Antibody changes against a bacterial Rho RNA-BD domain-containing protein

The target is a bacterial Rho RNA-BD domain-containing protein: MTAITPDMPTMQLLKIANDNHVGAIQLSEQDRAFLITILKEKAQDELEYGEEVEFEKVRLVRRVTGAVSIFFEKDEPPKPAKKKAAAEG

The starting antibody Fv, numbered sequentially along its heavy (H:) and light (L:) chains, is: VH: QVQLQESGPGLVKPSETLSLTCTVSGGSISVNGWSWIRQPPGKGLEWIGYILYNGNIEYNPSLKSRVTISVDTAKNQFSLNLNSVTAADTAVYYCARVDVDESESGNDTLHLDVWGQGTPVTVSS VL: DIVMTQSPLSLPVTPGEPASMSCRSSQSVVNSDGKNVLDWYLQKPGQSPQLLIYLASNRLSGVSDRFSGSGSGTNFTLKISRVEAEDVGVYYCMQTRQLPLTFGPGTKVDIK

Predicted complex (target, then binder):
Amino acid sequence: MTAITPDMPTMQLLKIANDNHVGAIQLSEQDRAFLITILKEKAQDELEYGEEVEFEKVRLVRRVTGAVSIFFEKDEPPKPAKKKAAAEG
Amino acid sequence: QVQLQESGPGLVKPSETLSLTCTVSGGSISVNGWSWIRQPPGKGLEWIGYILYNGNIEYNPSLKSRVTISVDTAKNQFSLNLNSVTAADTAVYYCARVDVDESESGNDTLHLDVWGQGTPVTVSS
Amino acid sequence: DIVMTQSPLSLPVTPGEPASMSCRSSQSVVNSDGKNVLDWYLQKPGQSPQLLIYLASNRLSGVSDRFSGSGSGTNFTLKISRVEAEDVGVYYCMQTRQLPLTFGPGTKVDIK
Repeated sequence: MTAITPDMPTMQLLKIANDNHVGAIQLSEQDRAFLITILKEKAQDELEYGEEVEFEKVRLVRRVTGAVSIFFEKDEPPKPAKKKAAAEG
Repeated sequence: QVQLQESGPGLVKPSETLSLTCTVSGGSISVNGWSWIRQPPGKGLEWIGYILYNGNIEYNPSLKSRVTISVDTAKNQFSLNLNSVTAADTAVYYCARVDVDESESGNDTLHLDVWGQGTPVTVSS
Repeated sequence: DIVMTQSPLSLPVTPGEPASMSCRSSQSVVNSDGKNVLDWYLQKPGQSPQLLIYLASNRLSGVSDRFSGSGSGTNFTLKISRVEAEDVGVYYCMQTRQLPLTFGPGTKVDIK
């Protein structure tokens, strides 16, 4: 079982997320959700807005508002489900 | 630290195509949005268009028939092509990062949080 | 198109004094989450614009607390509590509520 604790270094957690993404390890849905939550919380505390941290196919981005986006690369970026105008407009 | 730098010719002849490139350093082009804005001499700012990480491309309707914005992920660059230029296209051209603040409700907000230094372009015979 | 207007277009200031400027939109810039999708930019002489305030009232990290934004709907205000020489430049509001994205004409702040 892969241990996931909030005290682990962010790069170690990113490696776990990457390994799960590429199929090198298997996380339960619960463990994966917990990992993503921890990663976003750590990145929010450690990154300034606009800064990024990555490990191989996983990247975190700190947004202007303080939110953190997580991206998983395959060979293409994720596609949007539906589009709206600029913000809403 | 993300930095943006515009490059391209400073002089373009009327009826030709203006081509500019913005080089992004210190960050990934694939996780943000990217926009072009221009400013005629002594005047205000005009949004040209953007391309977002999710593939959404939007252009100002005033320029839509003449403009193309594209991304070269391998070079960490995005570009502007503006066809059939006239003297009215003389301006300083800025590239900017679009910070996309994703909302669970689908009401994303966009912010032009990092700008290049700007590159002056003159359209003249 | 949402037309943005700003007043005054020229705002002479004395260092140490407060300054206030306004931005109006021809339509509401409130999104369905209740956020005012209006940002403020400063363009110092010879420089590119820089983001100061996002979503009407939030200072970008690193922006002095002398700057404050307020307002809602169609009417917005940017205040500088004590003007410093480095605050000289043109202040633009911009809405991203709907396409095309539009800027106001700017308020030029200058020392005098």

All structures and outcomes here are computed predictions, untested by experiment.

What comes of asparagine in place of L:Tyr54 and leucine in place of L:Gln98? The mutant shows a predicted loss against the starting design, which remains the reference, the best so far. The framework tyrosine rests on target Val64 and Thr65, while L:Gln98 only grazes target Gly89. Losing the ring may matter, but the mutant cannot be placed reliably.

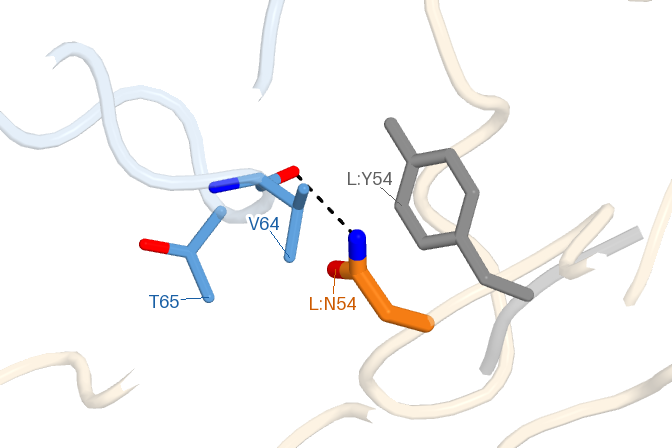
Asparagine in place of L:Tyr54 near Val64 and Thr65, with the old side chain gray, the new orange and target residues blue. In every panel, a dashed line is a polar contact in that particular model; the text counts only contacts that most of the models share.

How does glycine in place of H:Asp99 fare with tyrosine in place of L:Asn31? The predicted loss is large. In CDR-H3, the aspartate forms a salt bridge with target Arg63 and a hydrogen bond to the target's Val64 backbone, whereas L:Asn31 has little contact. No dependable pose emerges, but glycine lacks the side chain for either bond.

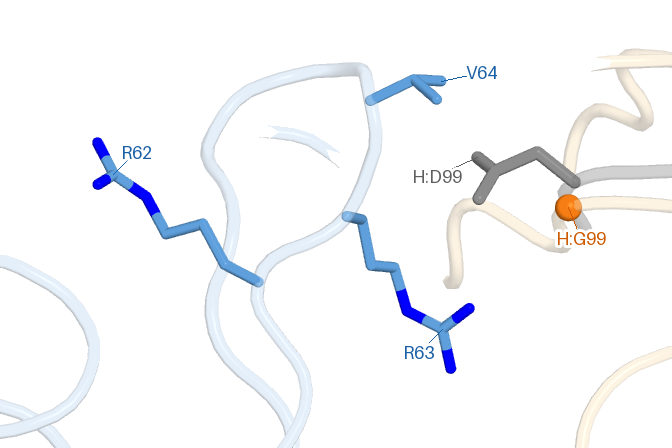
Glycine in place of H:Asp99, with target Arg62, Arg63 and Val64.

What about serine in place of H:Tyr53 and threonine in place of H:Asp101? This mutant is far inferior by the score. In the reference, the CDR-H2 tyrosine lies against target Phe71 and the aspartate hydrogen-bonds to target Thr65. Serine may be too small to preserve that packing, though the new contacts are uncertain.

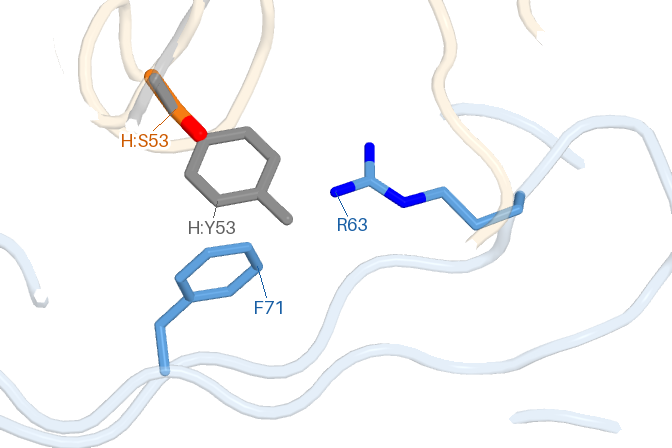
Serine in place of H:Tyr53, overlaid on the reference pose, with target Arg63 and Phe71.

What follows from aspartate in place of H:Glu102 and tyrosine in place of L:Leu60? A large predicted loss follows, with no trustworthy pose. The glutamate hydrogen-bonds to target Ser69, and the CDR-L2 leucine sits against target Tyr49 and Val64. Shorter reach or added bulk could be responsible.

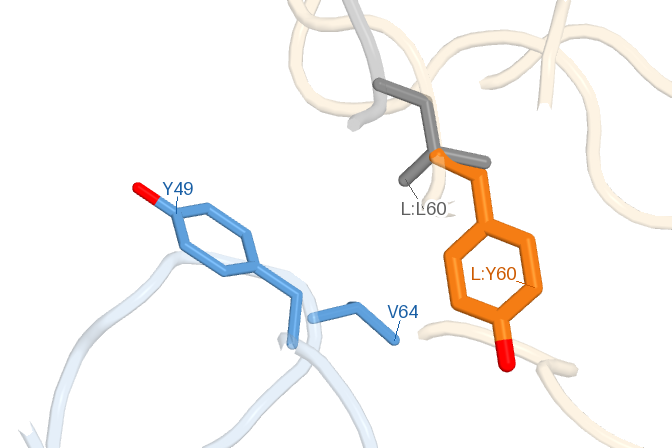
Tyrosine in place of L:Leu60, with target Tyr49 and Val64.

How do leucine in place of H:Thr109 and methionine in place of L:Val37 compare? The score is essentially level, so the reference stays. Leucine brushes target Thr65, where threonine had no stable contact, and methionine gives up valine's packing on target Ala87. Elsewhere H:Asp101 meets target Arg63 and L:Ser61 leaves target Tyr49, so small effects may cancel.

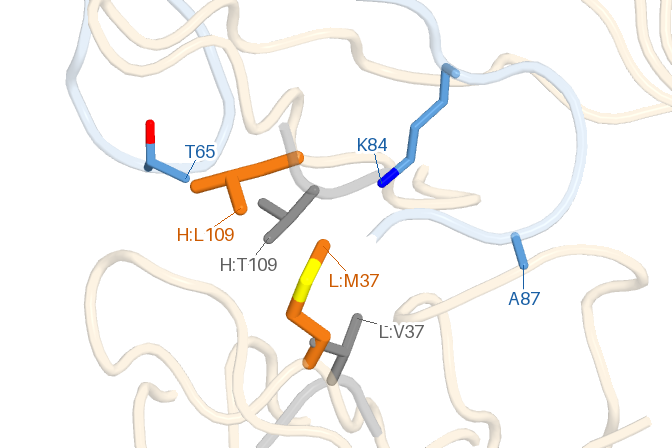
Leucine in place of H:Thr109 and methionine in place of L:Val37, with target Thr65, Lys84 and Ala87.

What happens with tryptophan in place of H:Val31 and histidine in place of L:Asn31? By the score, the pair is far inferior. The CDR-H1 valine nestles against target Arg59, Val61 and Phe71, and its backbone bonds to target Arg63. Tryptophan may crowd this spot, although the pose is too uncertain to show it.

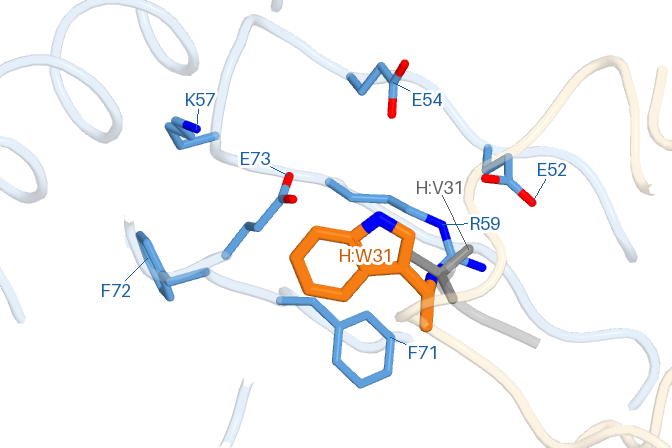
Tryptophan in place of H:Val31, with target residues including Glu52, Arg59 and Phe71.

Where do tyrosine in place of H:Asn54 and leucine in place of H:Asp113 lead? They bring a predicted loss. The asparagine contacts target Pro80, and the aspartate target Tyr49 and Val64. More hydrophobic side chains might seem suited to such partners, and without a reliable pose the result goes unexplained.

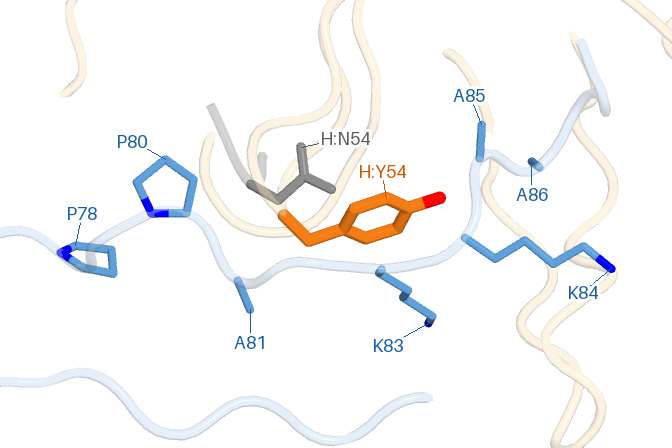
Tyrosine in place of H:Asn54, with target residues including Pro78, Pro80 and Ala81.

What is the effect of arginine in place of H:Asp108 and methionine in place of H:Thr109? The mutant is inferior by the score, and its placement is unresolved. The aspartate only skims target Ala86 and Ala87 and the threonine has no lasting partner, so contacts at these CDR-H3 positions explain little.

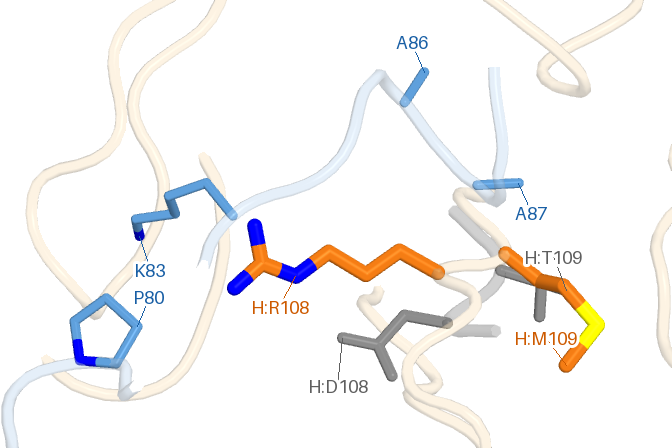
Arginine in place of H:Asp108 and methionine in place of H:Thr109, overlaid on the reference pose, with target Pro80, Lys83, Ala86 and Ala87.

What about tyrosine in place of H:Asn32 and serine in place of H:Asn107? A large predicted gain makes this the reference. The asparagines' hydrogen bonds to target Arg63 and Glu88 disappear, and the tyrosine lightly touches target Gly50, Glu52, Val61 and Arg63. As the antibody shifts, H:Ser28 bonds to target Glu52 through its side chain instead of its backbone, H:Asp113 bonds to target Tyr49, and packing on target Arg59 is lost. The repositioning may matter more than either new side chain's contacts.

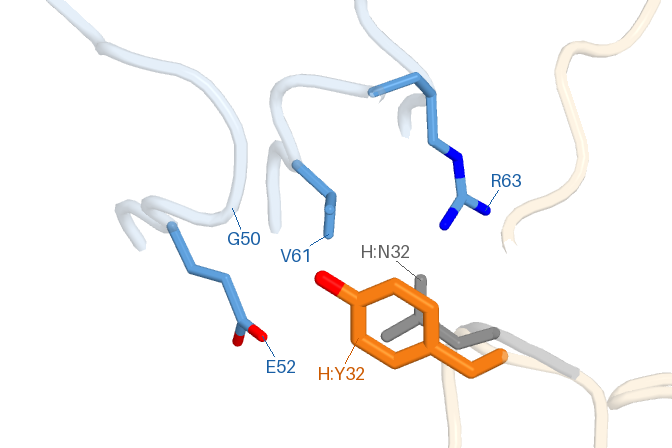
Tyrosine in place of H:Asn32, with target Gly50, Glu52, Val61 and Arg63.

How does isoleucine in place of H:Val100 do alongside tyrosine in place of L:Leu99? The result is a predicted loss. Isoleucine keeps the backbone bond to target Arg63, but tyrosine forfeits leucine's packing on target Ala85 and Ala86. The pose moves and H:Ser28 loses its bond to target Glu52, and new packing elsewhere apparently fails to compensate.

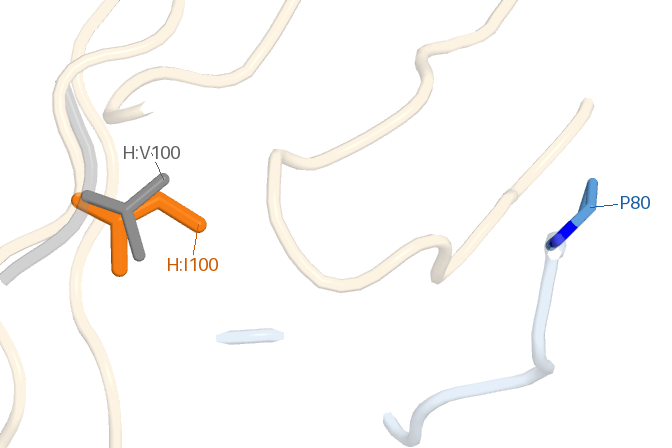
Isoleucine in place of H:Val100, with target Pro80.

What do proline in place of H:Ser28 and asparagine in place of H:Val100 yield? Together they are inferior by the score. Proline touches target Glu52 but cannot donate serine's hydrogen bond. In the altered pose, asparagine lacks valine's backbone bond to target Arg63, and H:Asp101 loses packing on target Thr65. Any of these could contribute.

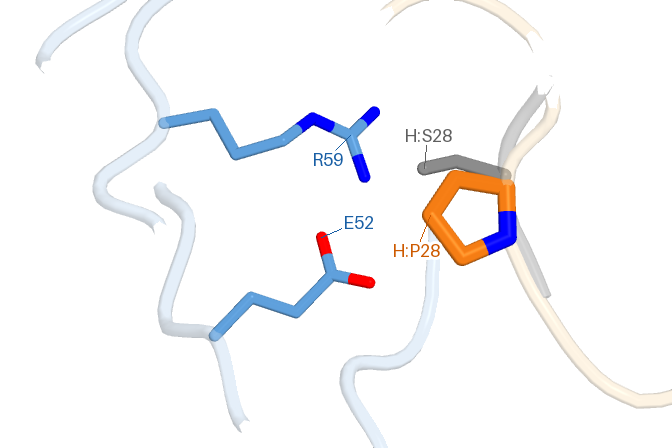
Proline in place of H:Ser28, with the reference overlaid on the new pose beside target Glu52 and Arg59.

What comes of serine in place of H:Val31 and tyrosine in place of L:Leu55? This mutant is superior by the score and becomes the reference. Serine retains valine's contacts with target Val61 and Arg63 and trades packing on target Phe71 for hydrogen bonds to target Glu52 and Arg59, charged partners that suit a hydroxyl. Tyrosine settles on target Thr65, which leucine scarcely reached. These additions seem to outweigh contacts shed by H:Ser28, L:Tyr54 and L:Leu60 as the pose adjusts.

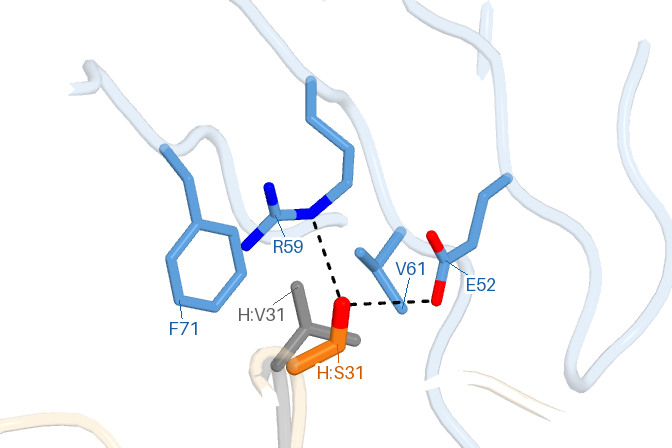
Serine in place of H:Val31, with the previous design overlaid on the new pose beside target Glu52, Arg59, Val61 and Phe71.

How do glutamine in place of H:Asp99 and threonine in place of H:His111 fare? They give a large predicted loss and no credible pose. Neutral glutamine cannot reproduce the salt bridge to target Arg63, and threonine may cover target Val64 and Thr65 less well than histidine. Like the glycine mutant, this suggests that the charge matters, without isolating it.

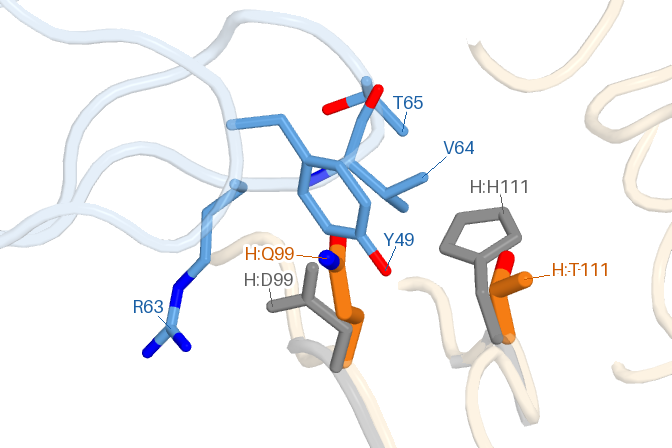
Glutamine in place of H:Asp99 and threonine in place of H:His111, overlaid on the reference pose, with target Tyr49, Arg63, Val64 and Thr65.

What happens with proline in place of H:Ser31 and tyrosine in place of H:Ile51? The mutant is far inferior by the score. Proline keeps the contacts with target Val61 and Arg63 but drops the bonds to target Glu52 and Arg59, a plausible cause even though H:Ser28 picks up the latter in a shifted pose. Neither residue at H:51 steadily touches the target, but an indirect effect is possible.

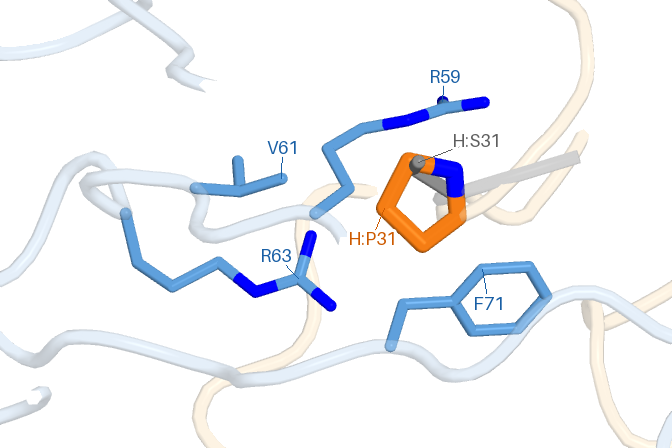
Proline in place of H:Ser31, with the reference overlaid on the new pose beside target Arg59, Val61, Arg63 and Phe71.

Where do asparagine in place of H:Ser28 and threonine in place of H:Asp101 lead? They bring a predicted gain and both enter the reference. With the pose shifted, asparagine hydrogen-bonds to target Glu52, which serine by now only grazes, perhaps thanks to its longer reach. Threonine preserves the bond to target Thr65 with less packing. Its acceptance here suggests that its earlier partner, serine at H:53, was the costly change.

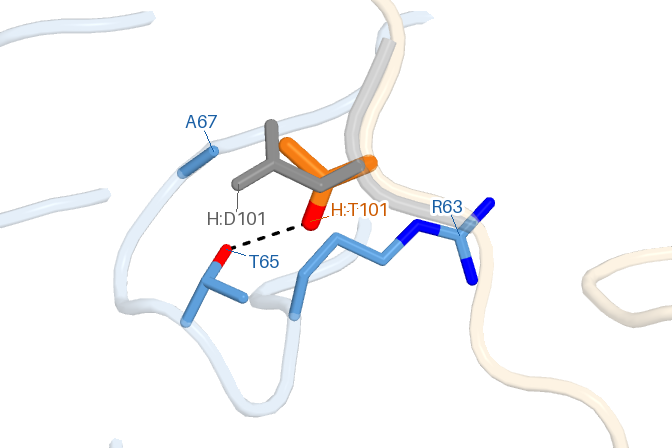
Threonine in place of H:Asp101, with target Arg63, Thr65 and Ala67.

What follows from glutamate in place of H:Tyr53 and arginine in place of H:Glu102? The prediction is about even, and the reference stands. The pose moves, and glutamate maintains packing on target Phe71 while adding a salt bridge to target Arg63. Arginine loses a faint contact with target Ser69. The changes may offset each other, or each may matter little.

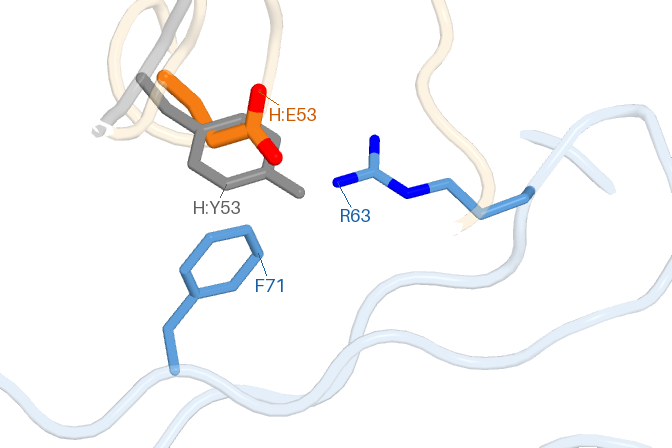
Glutamate in place of H:Tyr53, with the reference overlaid on the new pose beside target Arg63 and Phe71.

How do threonine in place of H:Tyr53 and glutamate in place of H:Asp113 compare? The predicted loss is large, and the pose is uncertain. Threonine, like serine, may fall short of target Phe71, which tyrosine and glutamate both reach. Lengthening H:Asp113 could also disturb its hydrogen bond and packing with target Tyr49.

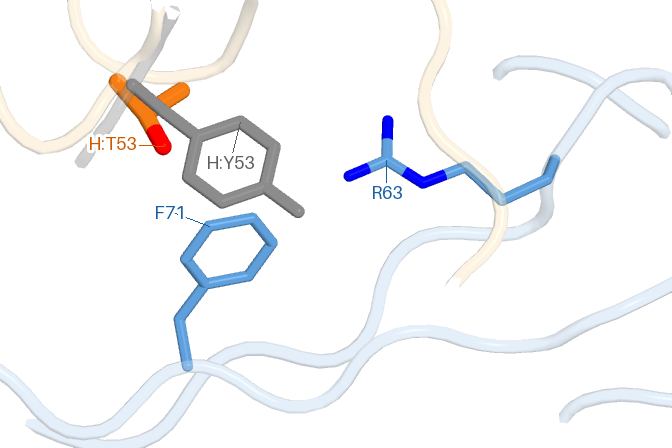
Threonine in place of H:Tyr53, overlaid on the reference pose, with target Arg63 and Phe71.

The best design overall, far superior to the start by the score and confidently modelled, carries H:Asn28, H:Ser31, H:Tyr32, H:Thr101, H:Ser107 and L:Tyr55: VH: QVQLQESGPGLVKPSETLSLTCTVSGGNISSYGWSWIRQPPGKGLEWIGYILYNGNIEYNPSLKSRVTISVDTAKNQFSLNLNSVTAADTAVYYCARVDVTESESGSDTLHLDVWGQGTPVTVSS VL: DIVMTQSPLSLPVTPGEPASMSCRSSQSVVNSDGKNVLDWYLQKPGQSPQLLIYYASNRLSGVSDRFSGSGSGTNFTLKISRVEAEDVGVYYCMQTRQLPLTFGPGTKVDIK

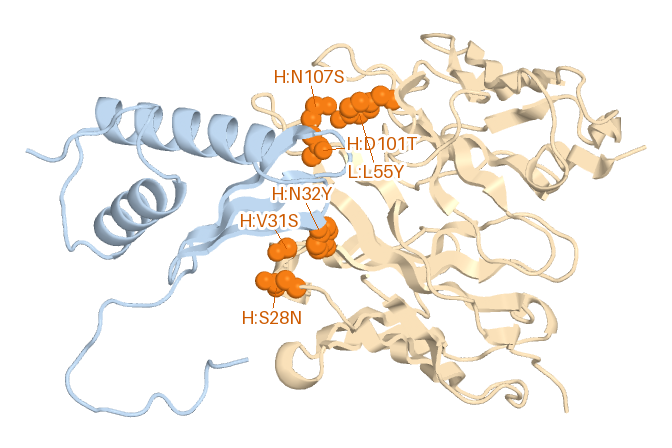
The whole final complex, with the target pale blue, the antibody pale orange and side chains that differ from the start as orange spheres.

Because the changes come in pairs, each position's role is an inference. The predictions favor compact polar side chains at H:28 and H:31, which between them bond to target Glu52 and Arg59, and aspartate at H:99 facing target Arg63, supported by backbone bonds from H:31 and H:100. They favor covering target Val64 and Thr65 with H:His111, L:Tyr54, L:Tyr55 and L:Leu60, with hydrogen bonds from H:Thr101 to target Thr65 and from H:Asp113 to target Tyr49. They also favor tyrosine at H:32 together with serine at H:107, and a side chain at H:53 long enough to reach target Phe71. They disfavor a neutral H:99, a short H:53, proline at H:28 or H:31, bulky rings at H:31 or L:60, and removal of the ring at L:54.